Reshaping a nanobody against the TRUD domain

A methionine on a helix, with a phenylalanine, a leucine and a tyrosine close by, marks a hydrophobic patch on the TRUD domain of tRNA pseudouridine synthase D from Legionella pneumophila. Beside it runs a highly charged loop. Our starting binder, a nanobody, spans both. All structures and binding effects described here come from computational prediction, not measurement.

Target sequence: GVPNYFGEQRFGRDGGNLIKAEEILVQGRKVKDRFLKGMYFSAARSWLYNLILSRRVKESSWNLPLLGDVIQLVGSNSIFVNDKSLDEQLLQRIGEKDVSPASPLPGRSKNLVKGTALQIINEVYAEWSAWLDGLEKNGLEEAWRANILY

Starting nanobody: EVQLVESGGGLVQPGGSLTLSCAASGFTFSRFVMAWYRQAPGKKRELVAGILEGGFPRYMDSVKGRFTISRDNAKNSVYLQMNSLRAEDTAVYYCAAIYLSDDPNADETYYWGQGTLVTVSS

Predicted structure:
């Protein structure tokens, strides 16, 4: 498998979609079209997911079940939280393409992720607090995307 | 003058496929969000799919997996590939160009085509 990044097309030429997303989320730009706003919000959430996944890749942990990780069943929206460090059965299930560690698409948190996985996420979020605040104020709920593209 | 010209509509059987095209002129195409809307008899016009200036698409739930929006900035064109068509997809389909200017106080601006009829009937 490979790291399941969103492609650069999502962010626009020279990051143009992210610039518009910041205008809406941070600078208070009014956009009446809910679908258009949703497209820009999705670009922003995809960017933050990519930053989190990139941190996991840098630490060689994107495909390992860290303590506190949210784990997603392949082919479904079903998730659970890993409560064991480097669980051998989870490692085997990942090797069998049954599950994957997951990273957040930011929004209002349900406080699922914990431990080491949460620490990594919070280090990324510390640099993007205005975007996170904007996403929550606009009613976005936290969702999960598998780290591994099989 | 901004012009959007749709084509590719027609009569098709359930399960069939059509490709809609929209040729745009009179504006800097790459700076616009492009979208397809549809209006069935007696219904309000509804968004089907949109695509940001960088190529990022979004779909209404009922068409996900069946429809694909794409754009070709070199040809100033946007497309809607419609597969596995159903009777409920019968509608007039409209191309829209949506401009969100660099002025953060400006409202978004819409331009509309005249529409192309898609009929899905056995």
């Amino acid at each position: 498998g490979v790291p399941n990044y969103f492609g650069e097309q999502r962010f626009g030429r020279d990051g143009g979609n992210l610039i518009k997303a910041e205008e809406i989320l941070v600078q208070g730009r009014k956009v009446k079209d809910r679908f258009l706003k949703g497209m820009y919000f999705s670009a922003a959430r995809s960017w933050l997911y990519n930053l989190i996944l990139s941190r996991r890749v840098k630490e060689s942990s994107w495909n390992l079940p860290l303590l506190g990780d949210v784990i997603q069943l392949v082919g479904s929206n079903s998730i659970f939280v890993n409560d064991k460090s480097l669980d051998e059965q989870l490692l085997q299930r990942i090797g069998e393409k049954d599950v994957s560690p997951a990273s957040p698409l930011p929004g209002r948190s349900k406080n699922l992720v914990k431990g080491t996985a949460l620490q990594i996420i919070n280090e990324v979020y510390a640099e993007w607090s205005a975007w996170l605040d904007g996403l929550e104020k606009n009613g976005l709920e936290e969702a999960w995307r598998a780290n591994i593209l099989y | 003058e901004v012009q959007l010209v749709e084509s590719g509509g027609g009569l098709v059987q359930p399960g069939g496929s059509l490709t809609l095209s929209c040729a745009a002129s009179g504006f800097t195409f790459s700076r616009f969000v492009m979208a397809w809307y549809r209006q069935a008899p007696g219904k309000k016009r509804e968004l089907v799919a949109g695509i940001l200036e960088g190529g990022f698409p979004r779909y209404m739930d009922s068409v996900k997996g069946r429809f694909t929006i794409s754009r070709d900035n070199a040809k100033n064109s946007v497309y809607l590939q419609m597969n596995s068509l159903r009777a409920e997809d019968t509608a007039v389909y409209y191309c829209a160009a949506i401009y969100l200017s660099d002025d953060p106080n400006a409202d978004e601006t819409y331009y509309w085509g005249q529409g192309t009829l898609v009929t899905v009937s056995s």

Numbering runs sequentially along each chain, with no antibody scheme. The binder's CDR2 lies over the methionine, target M39, while CDR3 meets target K20 and the loop from R29 to D33. Substitutions are always in the binder, and each mutant is made from the current lead, initially the starting nanobody.

The first mutant combines G50V, I98R and E108Q. G50 grazes target F35 and M39, and I98 grazes target D33 and L36. E108 rests on target V31 and K32 and hydrogen-bonds to the backbone of K32 and D33. Swap these in and the binder ends up much weaker in prediction. No reliable binding arrangement emerges, so contacts cannot tell us which substitution is responsible.

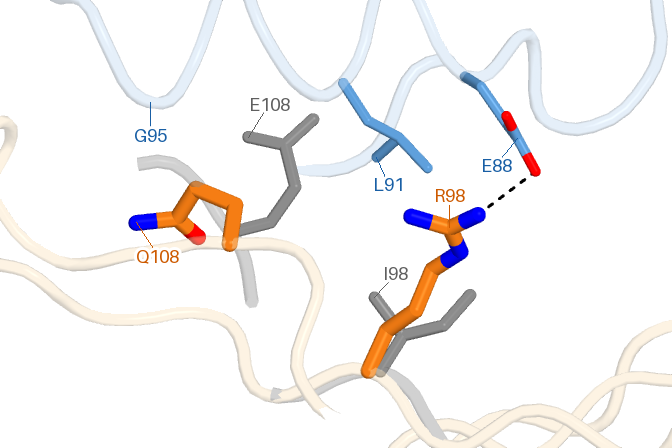
E108Q and I98R near target E88, L91 and G95 (blue), with the old binder overlaid on the new pose, old side chains gray and new ones orange. In every panel, a dashed line is a polar contact in that particular model; the description keeps to bonds found in a majority of the models.

Next come G50L, G55Y and P104I. The old residues make only glancing contact: G50 with target F35 and M39, G55 with target Q9, and P104 with target R29. Carrying these substitutions, the nanobody is predicted to bind far more strongly than the current lead. L50 now packs against target F35 and M39, Y55 lies on target Q9 with a hydrogen bond between their backbones, and I104 reaches target E23, Q27 and R29. Larger side chains plausibly fill unused space, though their contributions cannot be separated here. This mutant becomes the current lead.

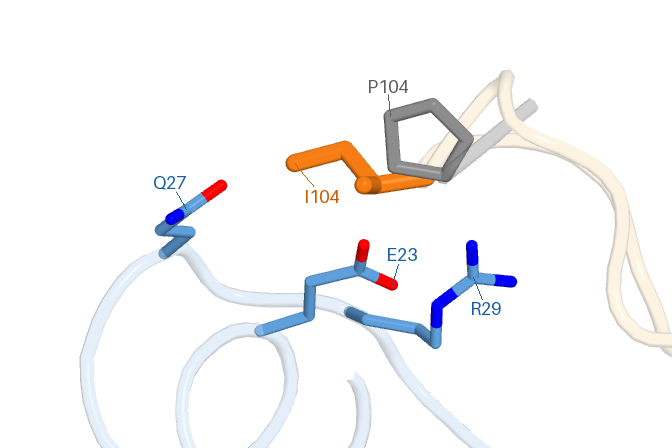
P104I beside target E23, Q27 and R29.

E108P, on its own, replaces the glutamate lying along target V31, K32 and D33. It renders the binder far less potent in the model. Proline merely brushes target K30, and the hydrogen bonds to the loop disappear, along with some packing elsewhere. Its ring cannot hydrogen-bond as a carboxylate does, and may also distort CDR3.

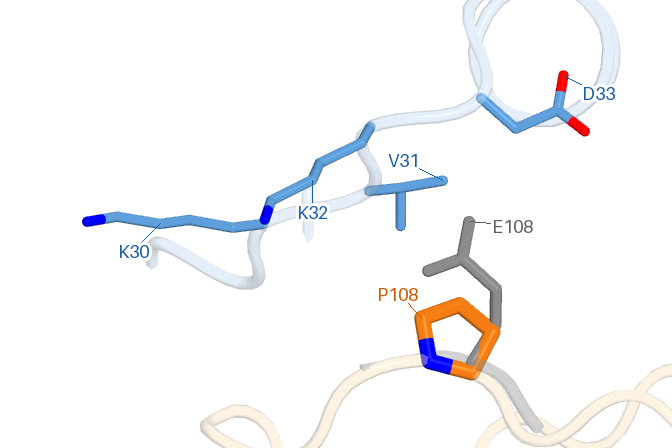
E108P with target K30, V31, K32 and D33.

L50Y, E53Q and P57L all fall in CDR2. L50 sits against target F35 and M39, E53 touches target G16 and makes a backbone hydrogen bond with N17, and P57 skims target M39. Predicted binding strength for this mutant is lower than for the current lead. Y50 adds a hydrogen bond to target D33, and Q53 bonds to target N17 and the R13 backbone, but binder F56 and R58 both leave target M39. The new polar contacts may not repay that lost packing.

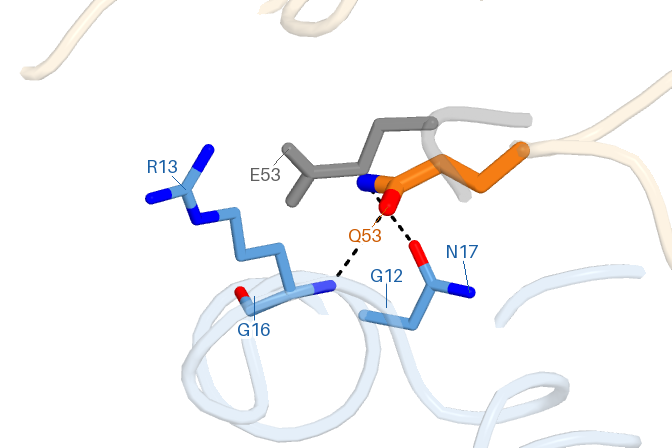
E53Q among target G12, R13, G16 and N17.

Now take L50G, R58M and I104P. L50 and R58 both cover target F35 and M39, while I104 meets target E23, Q27 and R29. The computed direction for binding is sharply downward. M58 still covers the patch, but G50 hardly reaches it, and P104 keeps only target R29. The likeliest cost is the packing surrendered at position 50, position 104 or both.

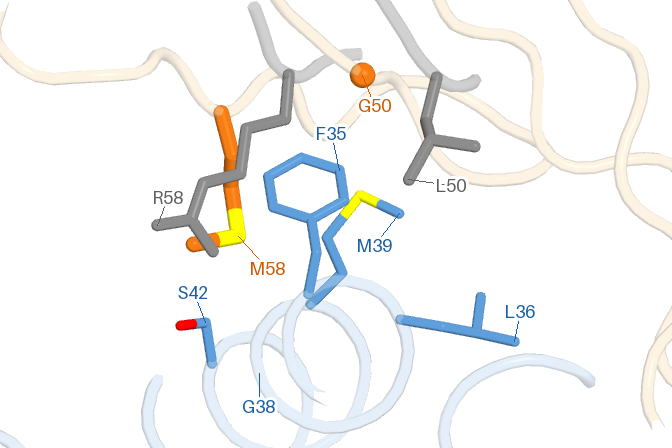
R58M and L50G with target F35, L36, G38, M39 and S42.

Another mutant joins L50G, I104W and E108P, altering the leucine on target F35 and M39, the isoleucine on target E23, Q27 and R29, and the glutamate bonded to the target loop. With these swapped in, the binder is expected to end up much weaker. The model cannot place it convincingly. E108P is damaging alone, so we learn little about the tryptophan.

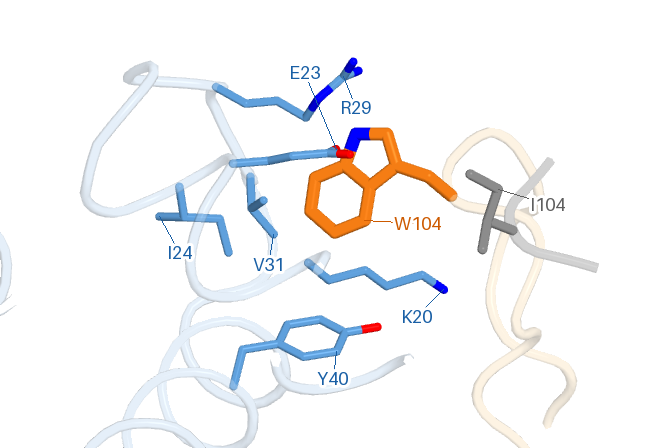
I104W near target K20, E23, R29 and Y40, with the old binder overlaid on the new pose.

I104W and E108P then appear with R58L, which replaces the arginine lying across target F35 and M39. Carrying this set, the nanobody is predicted to be a far weaker binder than the current lead. Again there is no trustworthy pose. Keeping L50 does not rescue the pair, and the effect of R58L remains unknown.

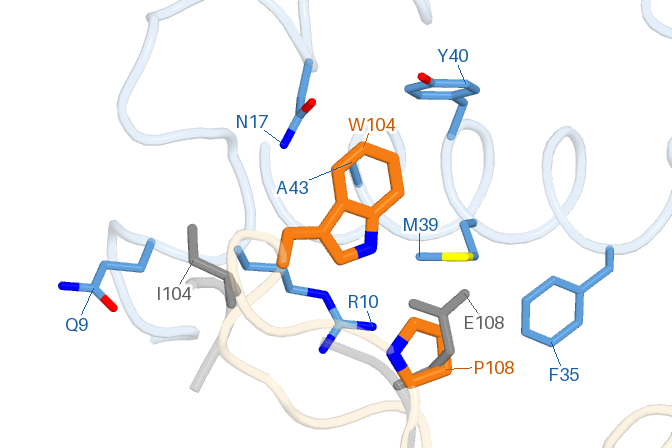
I104W and E108P with target Q9, R10, N17, F35 and M39, the old binder superimposed on the new pose.

Consider R58M, L100V and A106G. R58 contacts target F35 and M39. L100 touches target K20, R29 and Y40, with a backbone hydrogen bond to K20, and A106 just reaches target R29. Together the substitutions render the binder slightly more potent in prediction. M58 keeps the patch contacts. V100 retains only target K20, but that lysine gains a backbone hydrogen bond with binder S101 and a salt bridge with binder D102. Perhaps smaller residues let CDR3 settle around it, although no single substitution can claim the gain. All three pass into the current lead.

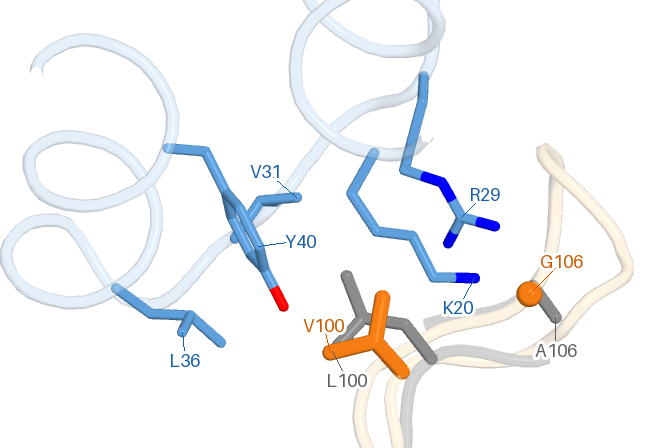
L100V and A106G with target K20, R29, V31, L36 and Y40.

F56L changes only the ring nestled among target R10, M39, S42 and A43. Modelled binding strength is far lower than for the current lead, and no dependable complex forms. Leucine is hydrophobic too, so this spot probably needs phenylalanine's size or flat face, which can lie against arginine and methionine side chains.

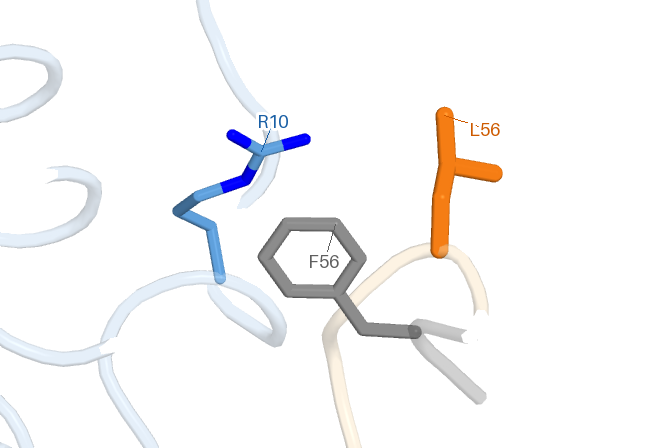
F56L near target R10, with the old binder overlaid on the new pose.

G106E replaces a glycine in faint contact with target R29 and K30. The predicted direction for binding is slightly upward. E106 makes a backbone hydrogen bond with target R29, while binder V100 regains target R29 and binder E108 regains its packing against target K32. Glutamate may steady CDR3 and complement the nearby positive charge, though no salt bridge from it appears. E106 joins the current lead.

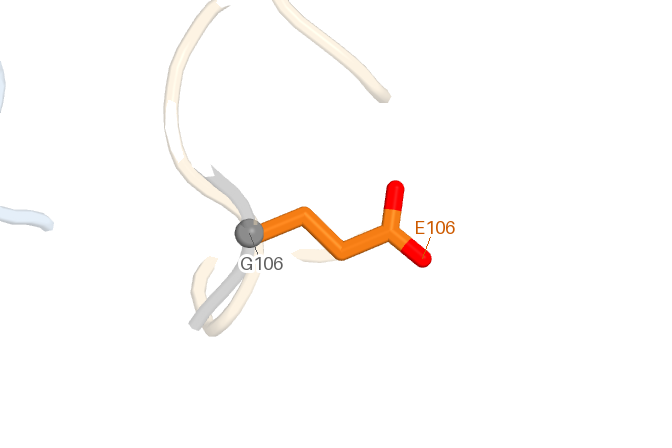
G106E, with no target residue near enough to be drawn.

L52M, M58H and S101K come together. L52 nestles against target N17, M39 and Y40, M58 covers target F35 and M39, and S101 makes backbone hydrogen bonds with target K20 and R29. Swap them in and predicted binding ends up far weaker. There is no credible pose to inspect, but a lysine beside positive target residues and a more polar side chain on the patch are both plausible liabilities.

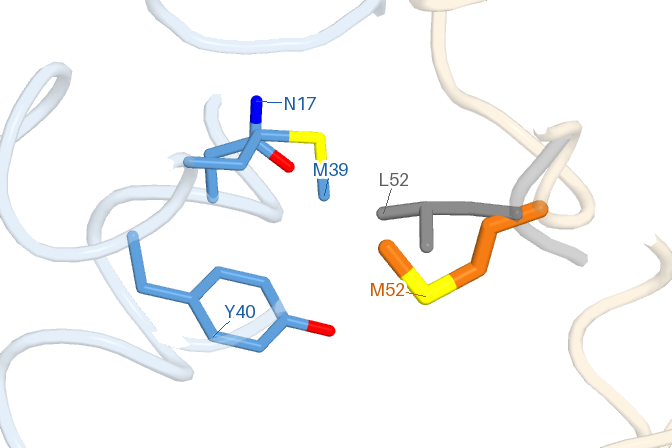
L52M with target N17, M39 and Y40, the old binder superimposed on the new pose.

L52W, F56E and E108K alter the leucine on target N17, M39 and Y40, the ring beside target R10 and M39, and the glutamate at target V31 to D33. Carrying them, the nanobody is expected to bind far more weakly than the current lead. Its position becomes uncertain. Losing the ring could suffice, judging from F56L, and K108 may also repel target K32.

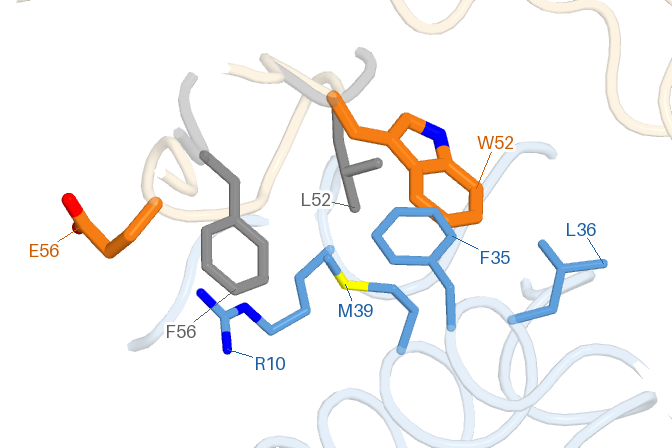
L52W and F56E with target R10, F35, L36 and M39, the old binder overlaid on the new pose.

E53Q, D102N and Y110N each introduce an amide. E53 touches target G12 and hydrogen-bonds with R13 and N17, D102 pairs with target K20, and Y110 hydrogen-bonds to target D33. The trio renders the binder much less potent by computation, with no settled pose. Asparagine cannot form the salt bridge at 102 and may be too short at 110, but both explanations are conjecture.

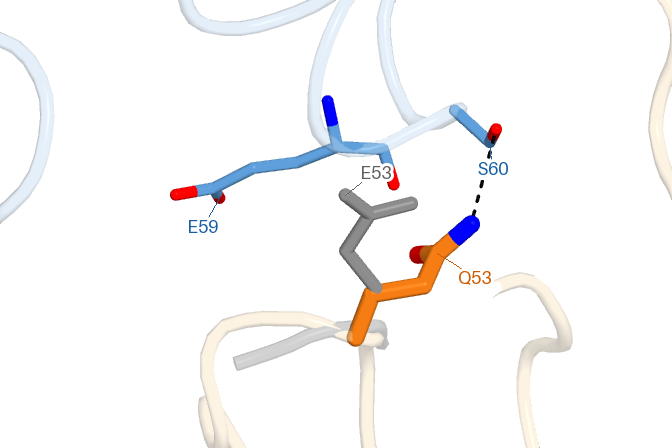
E53Q near target E59 and S60, with the old binder superimposed on the new pose.

L52H, I98Y and D103W each introduce a ring. L52 packs against target N17, M39 and Y40, whereas I98 only skims target D33 and L36, and D103 target R29. Predicted binding strength is far below that of the current lead. The model offers no reliable contacts to explain this; crowding and added polarity at the patch are possibilities.

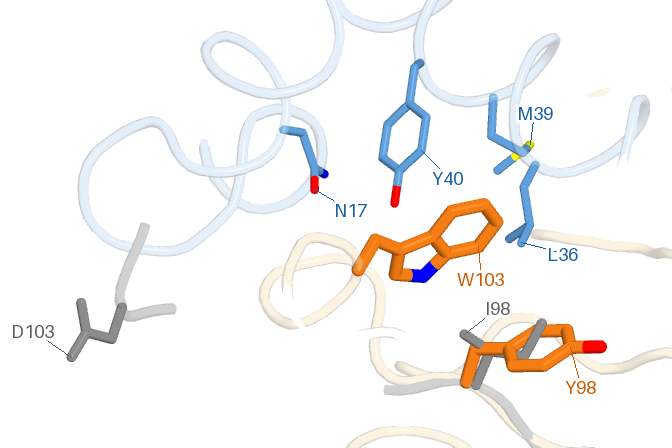
D103W and I98Y with target N17, L36, M39 and Y40, the old binder overlaid on the new pose.

Y55G removes the tyrosine that rests on target Q9 and bonds to its backbone. Predicted binding shows no clear shift in either direction, and the current lead stays. Glycine still makes a backbone hydrogen bond with target Q9, which may explain why the ring is dispensable. By inference, the earlier large gain owes more to L50, I104 or both.

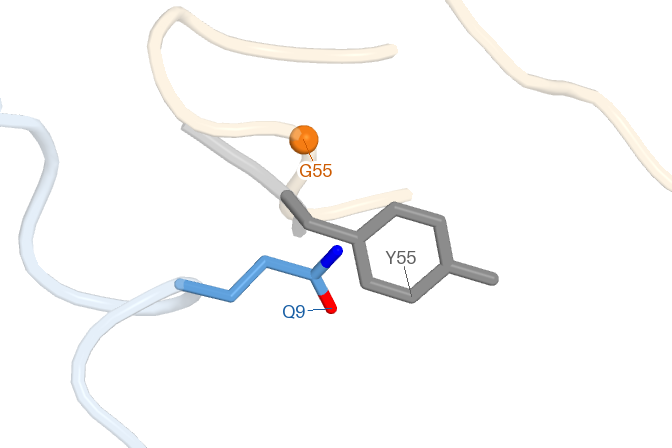
Y55G beside target Q9.

The best design overall carries G50L, G55Y, R58M, L100V, P104I and A106E, and is predicted to bind far more strongly than the starting nanobody.

Final sequence: EVQLVESGGGLVQPGGSLTLSCAASGFTFSRFVMAWYRQAPGKKRELVALILEGYFPMYMDSVKGRFTISRDNAKNSVYLQMNSLRAEDTAVYYCAAIYVSDDINEDETYYWGQGTLVTVSS

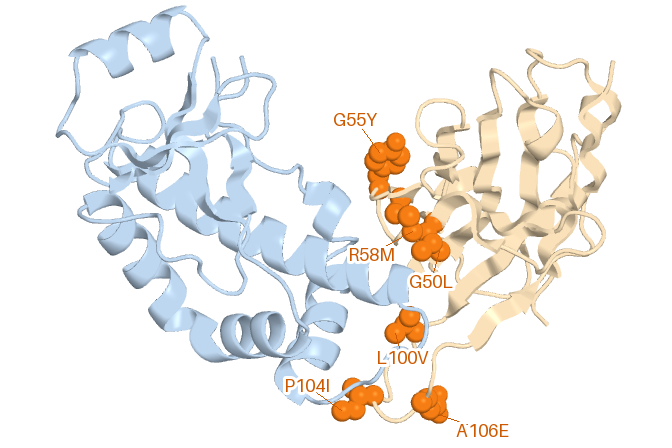
The whole final complex, with the target pale blue, the binder pale orange and side chains that differ from the start as orange spheres.

For this target, the predictions favor close hydrophobic cover around its F35 and M39: binder leucines at 50 and 52, methionine as an option at 58, and especially phenylalanine at 56. In CDR3 they favor isoleucine at 104, aspartate at 102 facing target K20, glutamate at 106 near target R29, and glutamate at 108 holding the target loop's backbone. Position 55 seems to need only its backbone. Single substitutions support the conclusions at 55, 56, 106 and 108, while the rest depend on combinations. The predictions argue against leucine at 56 or proline at 108 and, more tentatively, against polar groups on the hydrophobic patch or added positive charge in CDR3.